# Substitutions in a minibinder directed at an FHA domain

The target was an FHA (forkhead-associated) domain protein from Chloracidobacterium thermophilum, and the sequence used may represent only one domain of it. The site combined hydrophobic strand residues with neighbouring loops bearing aromatic, polar and charged side chains.

Target sequence: MPPTVIARSPAAGGAADTVVCDQCGKINPATNSFCAGCGAPLPSPLMKTIVRTSERPPTRVARLCLIQEGGGDGEVYEIKGDELTIGRNSGDIRFPHDGYMSGRHARIIRRGDEFILQDDNSRNGTFKKIDGPVTLKSGDILLIGKQLFRFEV

Starting binder: SDMVDVLVRWYKLNGFPKEMIDILKAAKTREEKIEAIKRVMEFVRRRPHQLPEGFYAEFILGMLSNVLYDLENN

The predicted pose of the binder on its target:
Amino acid sequence: MPPTVIARSPAAGGAADTVVCDQCGKINPATNSFCAGCGAPLPSPLMKTIVRTSERPPTRVARLCLIQEGGGDGEVYEIKGDELTIGRNSGDIRFPHDGYMSGRHARIIRRGDEFILQDDNSRNGTFKKIDGPVTLKSGDILLIGKQLFRFEV
Amino acid sequence: SDMVDVLVRWYKLNGFPKEMIDILKAAKTREEKIEAIKRVMEFVRRRPHQLPEGFYAEFILGMLSNVLYDLENN
Repeated sequence: MPPTVIARSPAAGGAADTVVCDQCGKINPATNSFCAGCGAPLPSPLMKTIVRTSERPPTRVARLCLIQEGGGDGEVYEIKGDELTIGRNSGDIRFPHDGYMSGRHARIIRRGDEFILQDDNSRNGTFKKIDGPVTLKSGDILLIGKQLFRFEV
Repeated sequence: SDMVDVLVRWYKLNGFPKEMIDILKAAKTREEKIEAIKRVMEFVRRRPHQLPEGFYAEFILGMLSNVLYDLENN
């Protein structure tokens, strides 16, 4: 069976390269496809042309899709690491002209195969309804400031 | 698009009662929107059981209250 590619493109080799596991914090050689400490997949796009001896199931890509006023899909934001932060003037996704969005508004945290939506003590809150962290399901519609997103995985 | 228009779209996408959506859609002027928000807040207070699964009345009322404040003061 062909190996599951975890990274999006092969990486050029660097003799001294290491990578830190996002799950357990163990430092691994960049050539590893998985963390030696916990078995979590490691990001190494250029190194993923190397075939592994064992196959993992395809890793599902989680993303936030903006929903335009006409109902079609707008910009798409992939959740690549352990978290994605959203705010008016800080974070991975920014909406500087959204007066209903707090400067640091919300985040999505990857926890294993689950994704947790967390409000960063915003003035207007984060909706899907939340009072504390909430596990996201594919298809959930989020309101963050004035922005509408669909979460997909 | 203003916040009332965003709320209409969000409520439609989440299956909120048509009565709430229609009240907001009919409002065109600032003053009509203020009254529409107040009417929708009252709807939620009196019929919290009509909200879609997973939505709490207190969170919806909090959001509406913030929009109302902004409309009344801006």

The 74-residue binder approached the site mainly through helices 1 and 4. Each round made substitutions in the best binder so far, termed the parent, and compared the variant with it. All structures and binding effects were computed, and would need experiments to confirm them.

## 1. L13V and V67L

Leu13, in binder helix 1, rested against target Ile141, while Val67, in helix 4, grazed target Tyr100. Predicted binding was much weaker, and the starting design remained the parent. The variant could not be placed reliably. Valine may have been too short to reach Ile141, although the two effects were not separated.

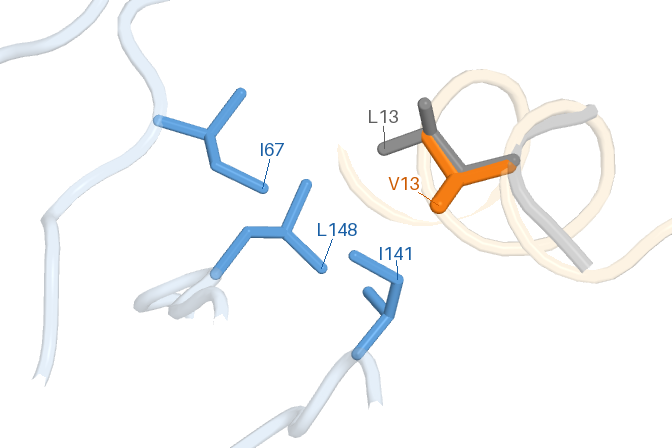
L13V overlaid on the parent's pose near target Ile67, Ile141 and Leu148, with the old side chain gray, the new one orange and target residues blue. In every panel, a dashed line is a polar contact in that particular model; some don't hold up in repeat predictions, and the text doesn't count them.

## 2. M63R

Met63, in binder helix 4, lay against target Phe127 and Leu143. Arginine was predicted to be helpful and was carried forward. The pose shifted, and Arg63 hydrogen-bonded to the backbone of target Asn124 while retaining Leu143. Binder Phe59 exchanged target Asp131 for Lys129. Arginine probably suited this border because its aliphatic stem could cover a hydrophobic residue while its tip reached a loop carbonyl.

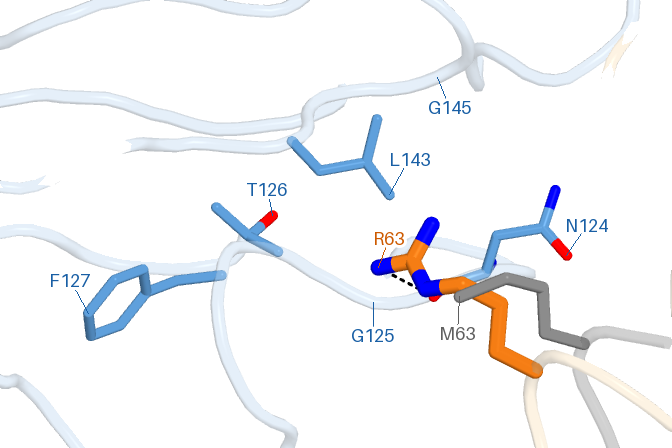
M63R beside target Asn124, Phe127 and Leu143.

## 3. G62E

Gly62, in binder helix 4, had no persistent contact with the target. Glutamate gave weaker predicted binding and was discarded. It formed no lasting contact either, so the interface offered no explanation for the loss.

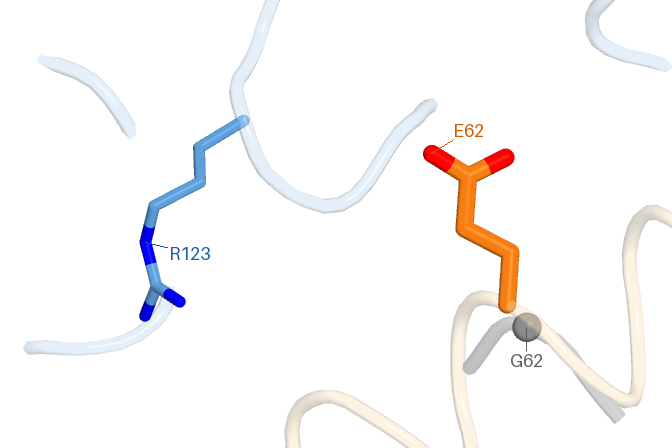
G62E shown with target Arg123.

## 4. W10F and I60Q

Trp10, in binder helix 1, contacted target Phe127, Leu143 and Leu148; Ile60, in helix 4, made no stable contact. Predicted binding became much stronger, and this variant became the parent. Phe10 sat against target Ile141, Leu142, Leu143 and Leu148, while Gln60 brushed target Phe127. The smaller ring may have fitted the hydrophobic strands better, but neither substitution was tested alone.

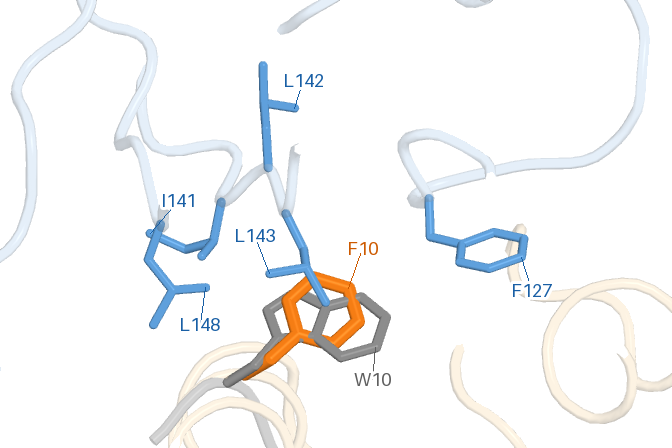
W10F among target Phe127, Ile141, Leu142, Leu143 and Leu148.

## 5. F55L, Y56F and R63E

In the binder loop before helix 4, Phe55 leaned on target Lys128 and Tyr56 had no regular partner. Arg63 engaged target Asn124 and Leu143. The combination was predicted to be very harmful and was dropped. No dependable binding arrangement emerged. Glutamate cannot donate a hydrogen bond to a backbone carbonyl, which may have contributed.

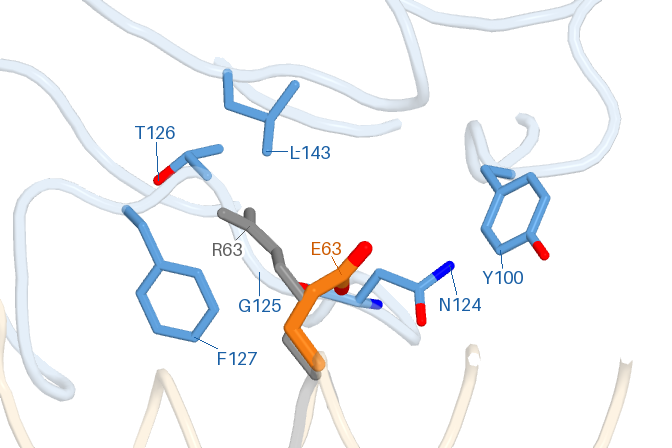
R63E overlaid on the parent's pose near target Asn124, Phe127 and Leu143.

## 6. F59D, R63F and V67I

Along binder helix 4, Phe59 covered target Lys129, Ile130 and Asp131, Arg63 bonded to the target Asn124 backbone, and Val67 skimmed target Tyr100. The parent was retained because predicted binding was far weaker. Asp59 kept Ile130 but approached the like-charged Asp131. Phe63 contacted target Phe127 and Leu143 without a hydrogen bond, and Ile67 made no stable contact. Binder Phe55 and Asn66 also lost contacts. Repulsion and lost polar anchoring were both plausible causes.

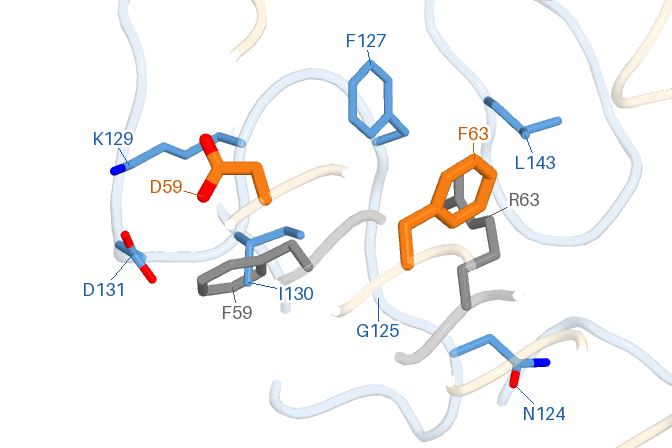
R63F and F59D near target Asn124, Phe127, Ile130 and Asp131.

## 7. F55M, V67I and D70G

Binder Phe55 contacted target Lys128, and Val67 lightly touched target Tyr100. Asp70, in helix 4, hydrogen-bonded to Tyr100 and formed a salt bridge with target Arg123. These substitutions greatly weakened predicted binding and were not kept. Met55 disengaged, Ile67 and Gly70 only grazed Tyr100, and binder Arg63 and Asn66 lost their bonds to target Asn124. A new contact between binder Met3 and target Leu143 appeared. Removing the acid, and inserting helix-destabilizing glycine, may have loosened this end of the interface.

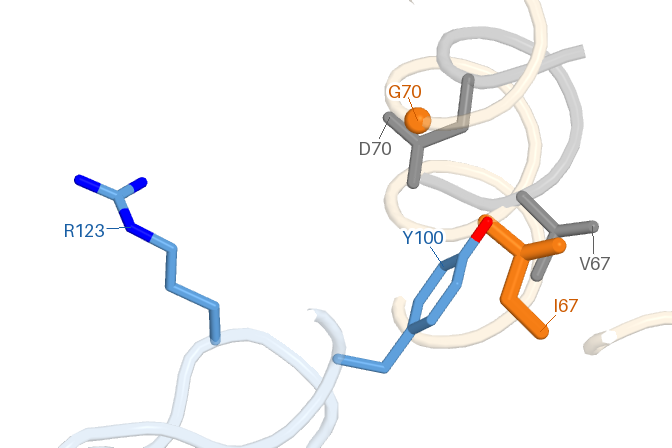
D70G and V67I beside target Tyr100 and Arg123.

## 8. V6W and R9I

In binder helix 1, Val6 lay against target Lys146 and Leu148. Arg9 bonded to the backbone of target Ile67 and Gln68 and contacted target Glu69 and Leu148. The pair was predicted to be strongly harmful, leaving the parent unchanged. The variant's position on the target was uncertain. Tryptophan may have crowded the surface, and isoleucine could not supply arginine's hydrogen bonds.

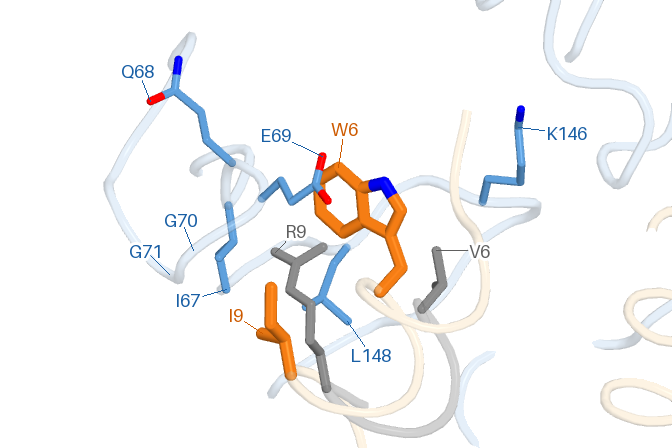
R9I and V6W near target Ile67, Gln68, Glu69, Lys146 and Leu148.

## 9. F59S

Binder Phe59 spanned target Lys129, Ile130 and Asp131. With serine, predicted binding was weaker, and the substitution was not adopted in this round. Ser59 still touched Ile130 and hydrogen-bonded to the backbone of target Lys128 and Ile130. In this parent, those bonds apparently did not repay the loss of the ring's contact surface.

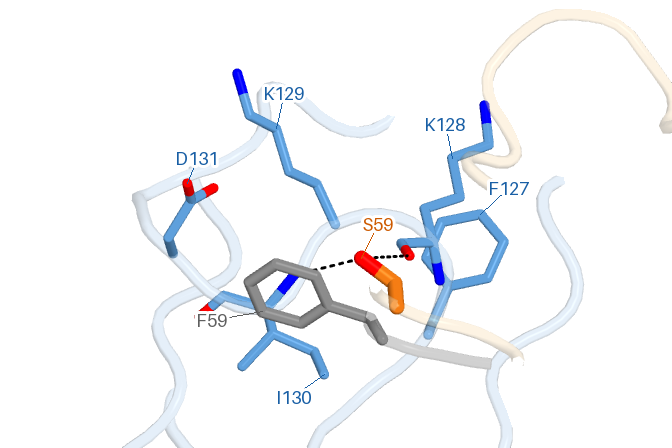
F59S beside target Lys128, Lys129, Ile130 and Asp131.

## 10. L13Q

Binder Leu13 made a hydrophobic contact with target Ile141. Glutamine was predicted to be very harmful, so leucine stayed. No reliable complex was obtained. This single substitution suggested that a polar amide was a poor replacement for leucine's fit against the strand.

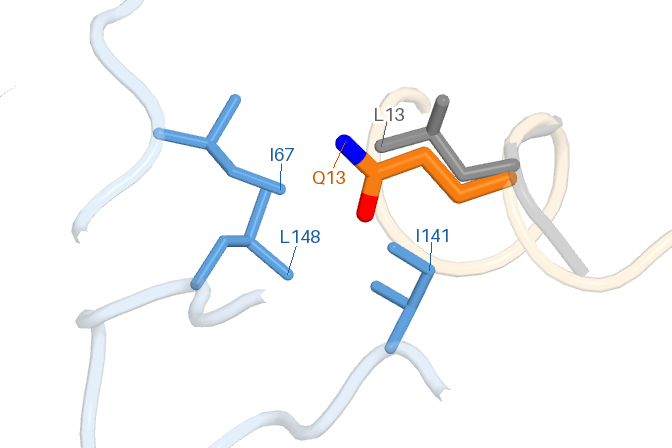
L13Q overlaid on the parent's pose near target Ile67, Ile141 and Leu148.

## 11. F10M, F55Y and R63A

Binder Phe10 occupied the hydrophobic strand patch, Phe55 contacted target Lys128, and Arg63 engaged target Asn124 and Leu143. Much weaker predicted binding ruled the variant out. Met10 retained target Leu143 and Leu148 but exchanged Ile141 and Leu142 for Phe127, which binder Ala63 and Leu7 also touched. Tyr55 kept Lys128. Binder Asn66 and Asp70 lost their links to target Arg123, suggesting that added contact with Phe127 did not offset lost strand and polar interactions.

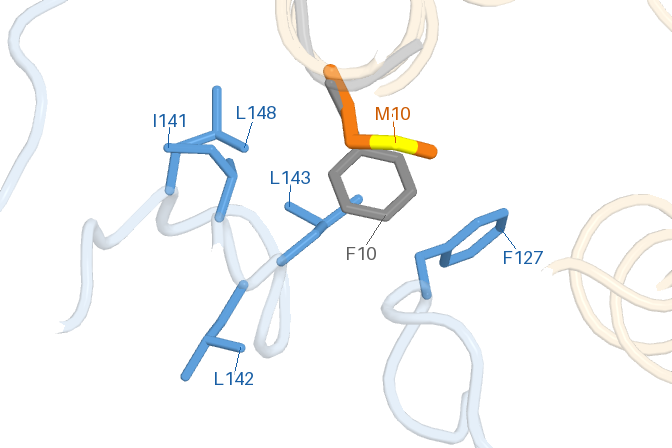
F10M among target Phe127, Ile141, Leu142, Leu143 and Leu148.

## 12. Y56S, F59S and R63M

Binder Tyr56 lacked a consistent contact, Phe59 covered target Lys129 to Asp131, and Arg63 bonded to the target Asn124 backbone. Predicted binding was far weaker, and none of the three was kept. Ser56 remained unengaged, while Ser59 and Met63 only brushed target Phe127 and Leu143, respectively. The Asn66 contact and Asp70 salt bridge with target Arg123 disappeared. Helix 4 seemed to have lost its hold at several points.

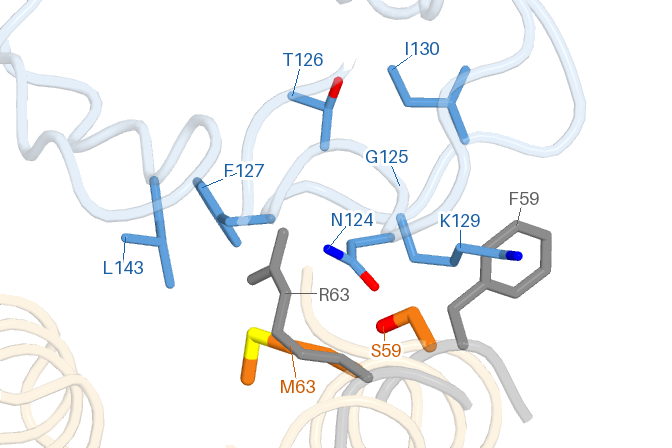
R63M and F59S near target Asn124, Phe127, Ile130 and Leu143.

## 13. G54S, Y56N and Q60L

Binder Gly54, in the loop, grazed target Lys128, Tyr56 had no lasting partner, and Gln60 grazed target Phe127. The set was predicted to be very harmful and was discarded. Ser54 lightly touched target Lys128 and Lys129, Asn56 brushed target Asp131, and Leu60 settled against Phe127, while binder Asn66 lost target Arg123. These modest differences did not account for so large an effect.

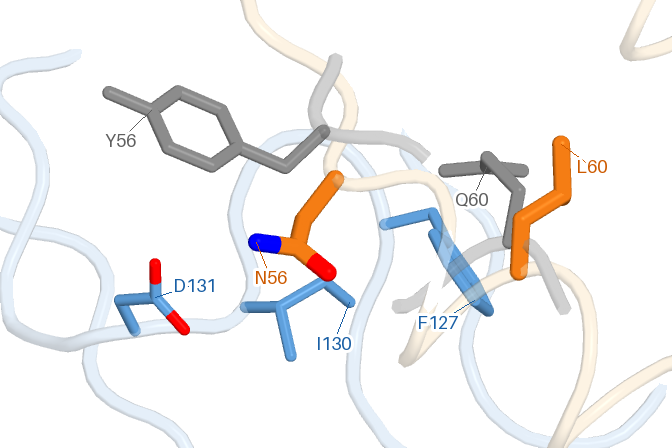
Y56N and Q60L near target Phe127, Ile130 and Asp131.

## 14. D2S, F59S and D70E

Asp2, near the binder's N terminus, skimmed target Lys146. Phe59 covered target Lys129 to Asp131, and Asp70 engaged target Tyr100 and Arg123. Predicted binding was stronger, and all three were carried forward.

Ser2 remained peripheral. Ser59 contacted Lys129 and Ile130 and bonded to the Ile130 backbone. Glu70 kept the salt bridge and the Tyr100 contact, though not its hydrogen bond. Binder Arg63 gained a bond to the target Phe127 backbone, while Asn66 lost its bond to target Asn124. Since F59S alone had weakened predicted binding, its effect appeared to depend on one or both accompanying substitutions.

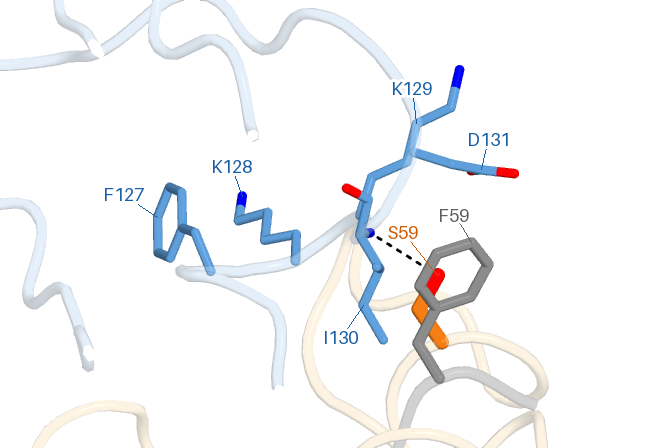
F59S beside target Phe127, Lys128, Lys129, Ile130 and Asp131.

## 15. M3S, R9K and R63Q

Met3, in binder helix 1, contacted target Tyr100 and Lys146. Arg9 bonded to the backbone of target Gln68, and Arg63 to that of target Asn124 and Phe127. The variant had much weaker predicted binding and was set aside. It could not be positioned with confidence. Lysine and glutamine may have failed to reproduce arginine's reach and bonding geometry, and serine offered little hydrophobic surface.

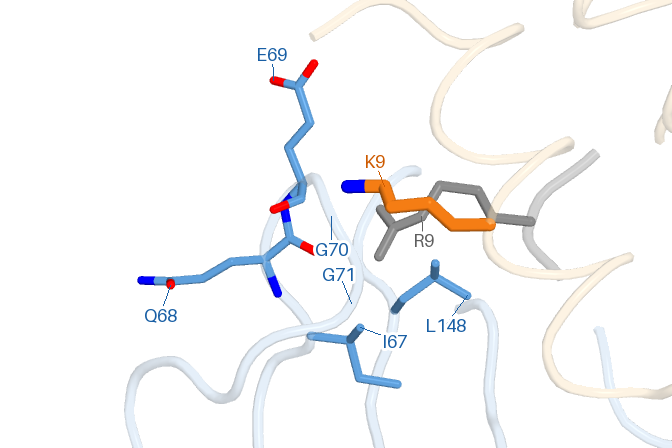
R9K near target Gln68, Glu69 and Leu148.

## 16. S2V, R63T and E70N

Binder Ser2 grazed target Lys146, Arg63 bonded to the target loop backbone, and Glu70 paired with target Arg123. Together the substitutions were predicted to be highly harmful, and the parent stood. The bound arrangement was unresolved. Threonine was probably too short to reach the backbone, and neutral asparagine could not form the salt bridge.

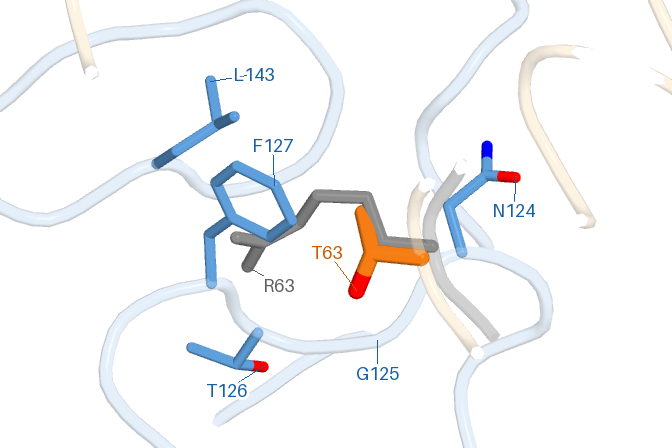
R63T near target Asn124, Phe127 and Leu143.

## 17. L13F and N14T

In binder helix 1, Leu13 rested on target Ile141 and Asn14 hydrogen-bonded to its backbone. Predicted binding was much weaker, so neither was retained. Phe13 reached target Ile67 as well as Ile141, but Thr14 disengaged. Binder Phe10, Phe55 and Tyr56 lost interactions with target Leu142, Phe127 and Lys128, respectively. The larger ring may have unseated the binder, or the missing amide bond may have been responsible.

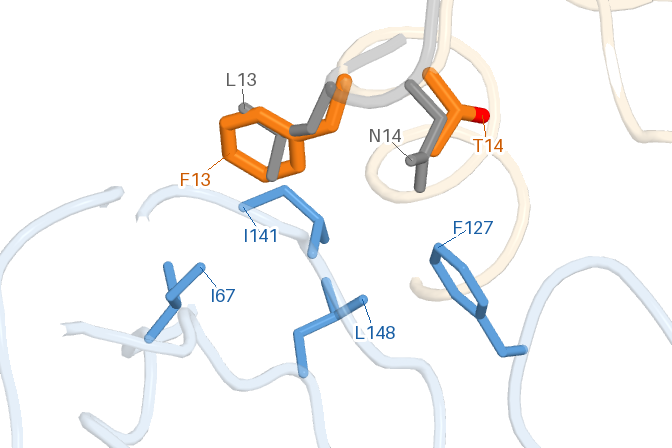
L13F and N14T near target Ile67, Ile141 and Leu148.

## 18. S1P, M3T and R9K

Binder Ser1 made a backbone hydrogen bond to target Lys146, Met3 contacted target Tyr100 and Lys146, and Arg9 engaged target Gln68, Glu69 and Leu148. A large weakening of predicted binding left the parent in place. No trustworthy pose was found. As in round 15, shortening residue 3 coincided with R9K, so their contributions could not be distinguished.

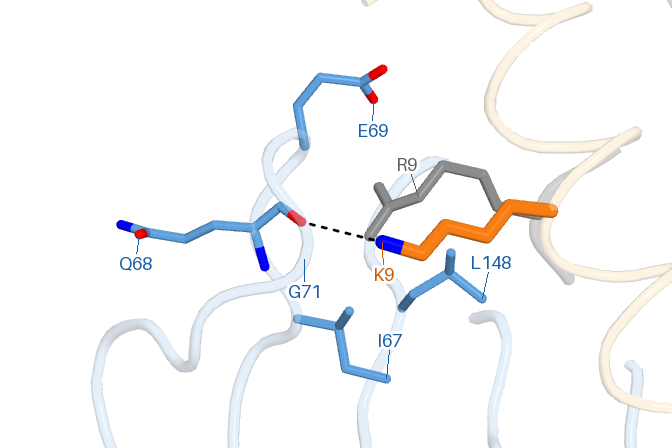
R9K beside target Gln68, Glu69 and Leu148.

## 19. S59F

Binder Ser59 contacted target Lys129 and Ile130 and bonded to the Ile130 backbone. Restoring phenylalanine was predicted to be very harmful, and serine was kept. Phe59 again covered target Lys129 to Asp131, and binder Ser1 and Asn66 gained contacts. However, binder Tyr56 and Gln60 lost their bonds to the target Lys128 backbone, and Phe10 lost target Leu142. In this background, serine probably allowed a closer approach to the loop than the ring did.

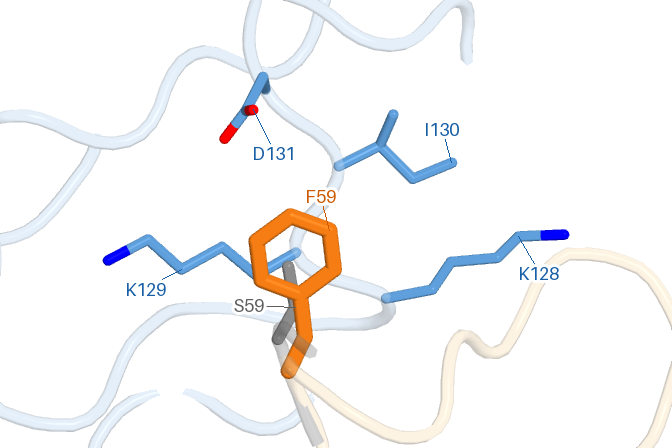
S59F beside target Lys128, Lys129, Ile130 and Asp131.

## Final design

The best design came from round 14 and carried D2S, W10F, F59S, I60Q, M63R and D70E. Its predicted binding was much stronger than that of the starting binder, and its interface was modelled with confidence.

Final binder: SSMVDVLVRFYKLNGFPKEMIDILKAAKTREEKIEAIKRVMEFVRRRPHQLPEGFYAESQLGRLSNVLYELENN

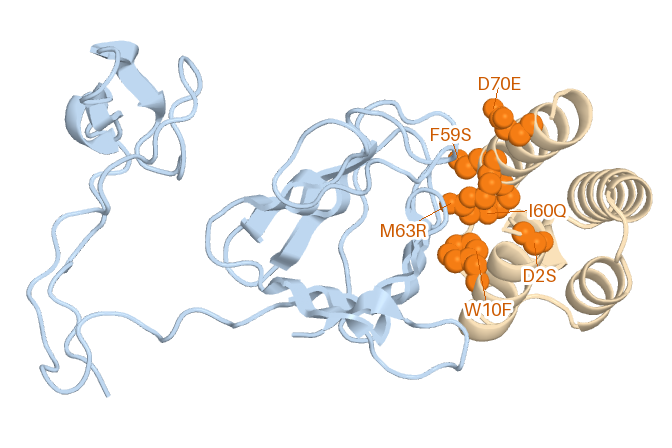
The final complex, with the target pale blue, the binder pale orange and side chains that differ from the start as orange spheres.

## What the predictions favored at this site

On the target's hydrophobic strands, the predictions favored a compact aromatic ring at binder position 10, covering target Ile141 to Leu143 and Leu148, and leucine at 13 beside Ile141. Nearby, binder Met3 and Val6 supplied nonpolar contact with target Lys146, while Arg9 and Asn14 bonded to the target backbone. Apart from Leu13, these positions were varied only in combinations.

Along the target loop from Arg123 to Ile130, the predictions favored hydrogen bonds to the backbone. Arginine at binder position 63 was the clearest case, supported in the final model by Gln60, Asn66 and the main chain of the loop carrying Phe55 and Tyr56. An acid at binder position 70 paired with target Arg123. Serine was favored at 59 alongside Ser2 and Glu70, whereas phenylalanine was favored alongside Asp2 and Asp70.

The predictions argued against glutamine at binder position 13 and glutamate at 62. With less certainty, because several substitutions came together, they disfavored replacing either interface arginine, shortening Met3, enlarging Val6 or Leu13, removing the acid at 70, and placing a negative charge beside target Asp131.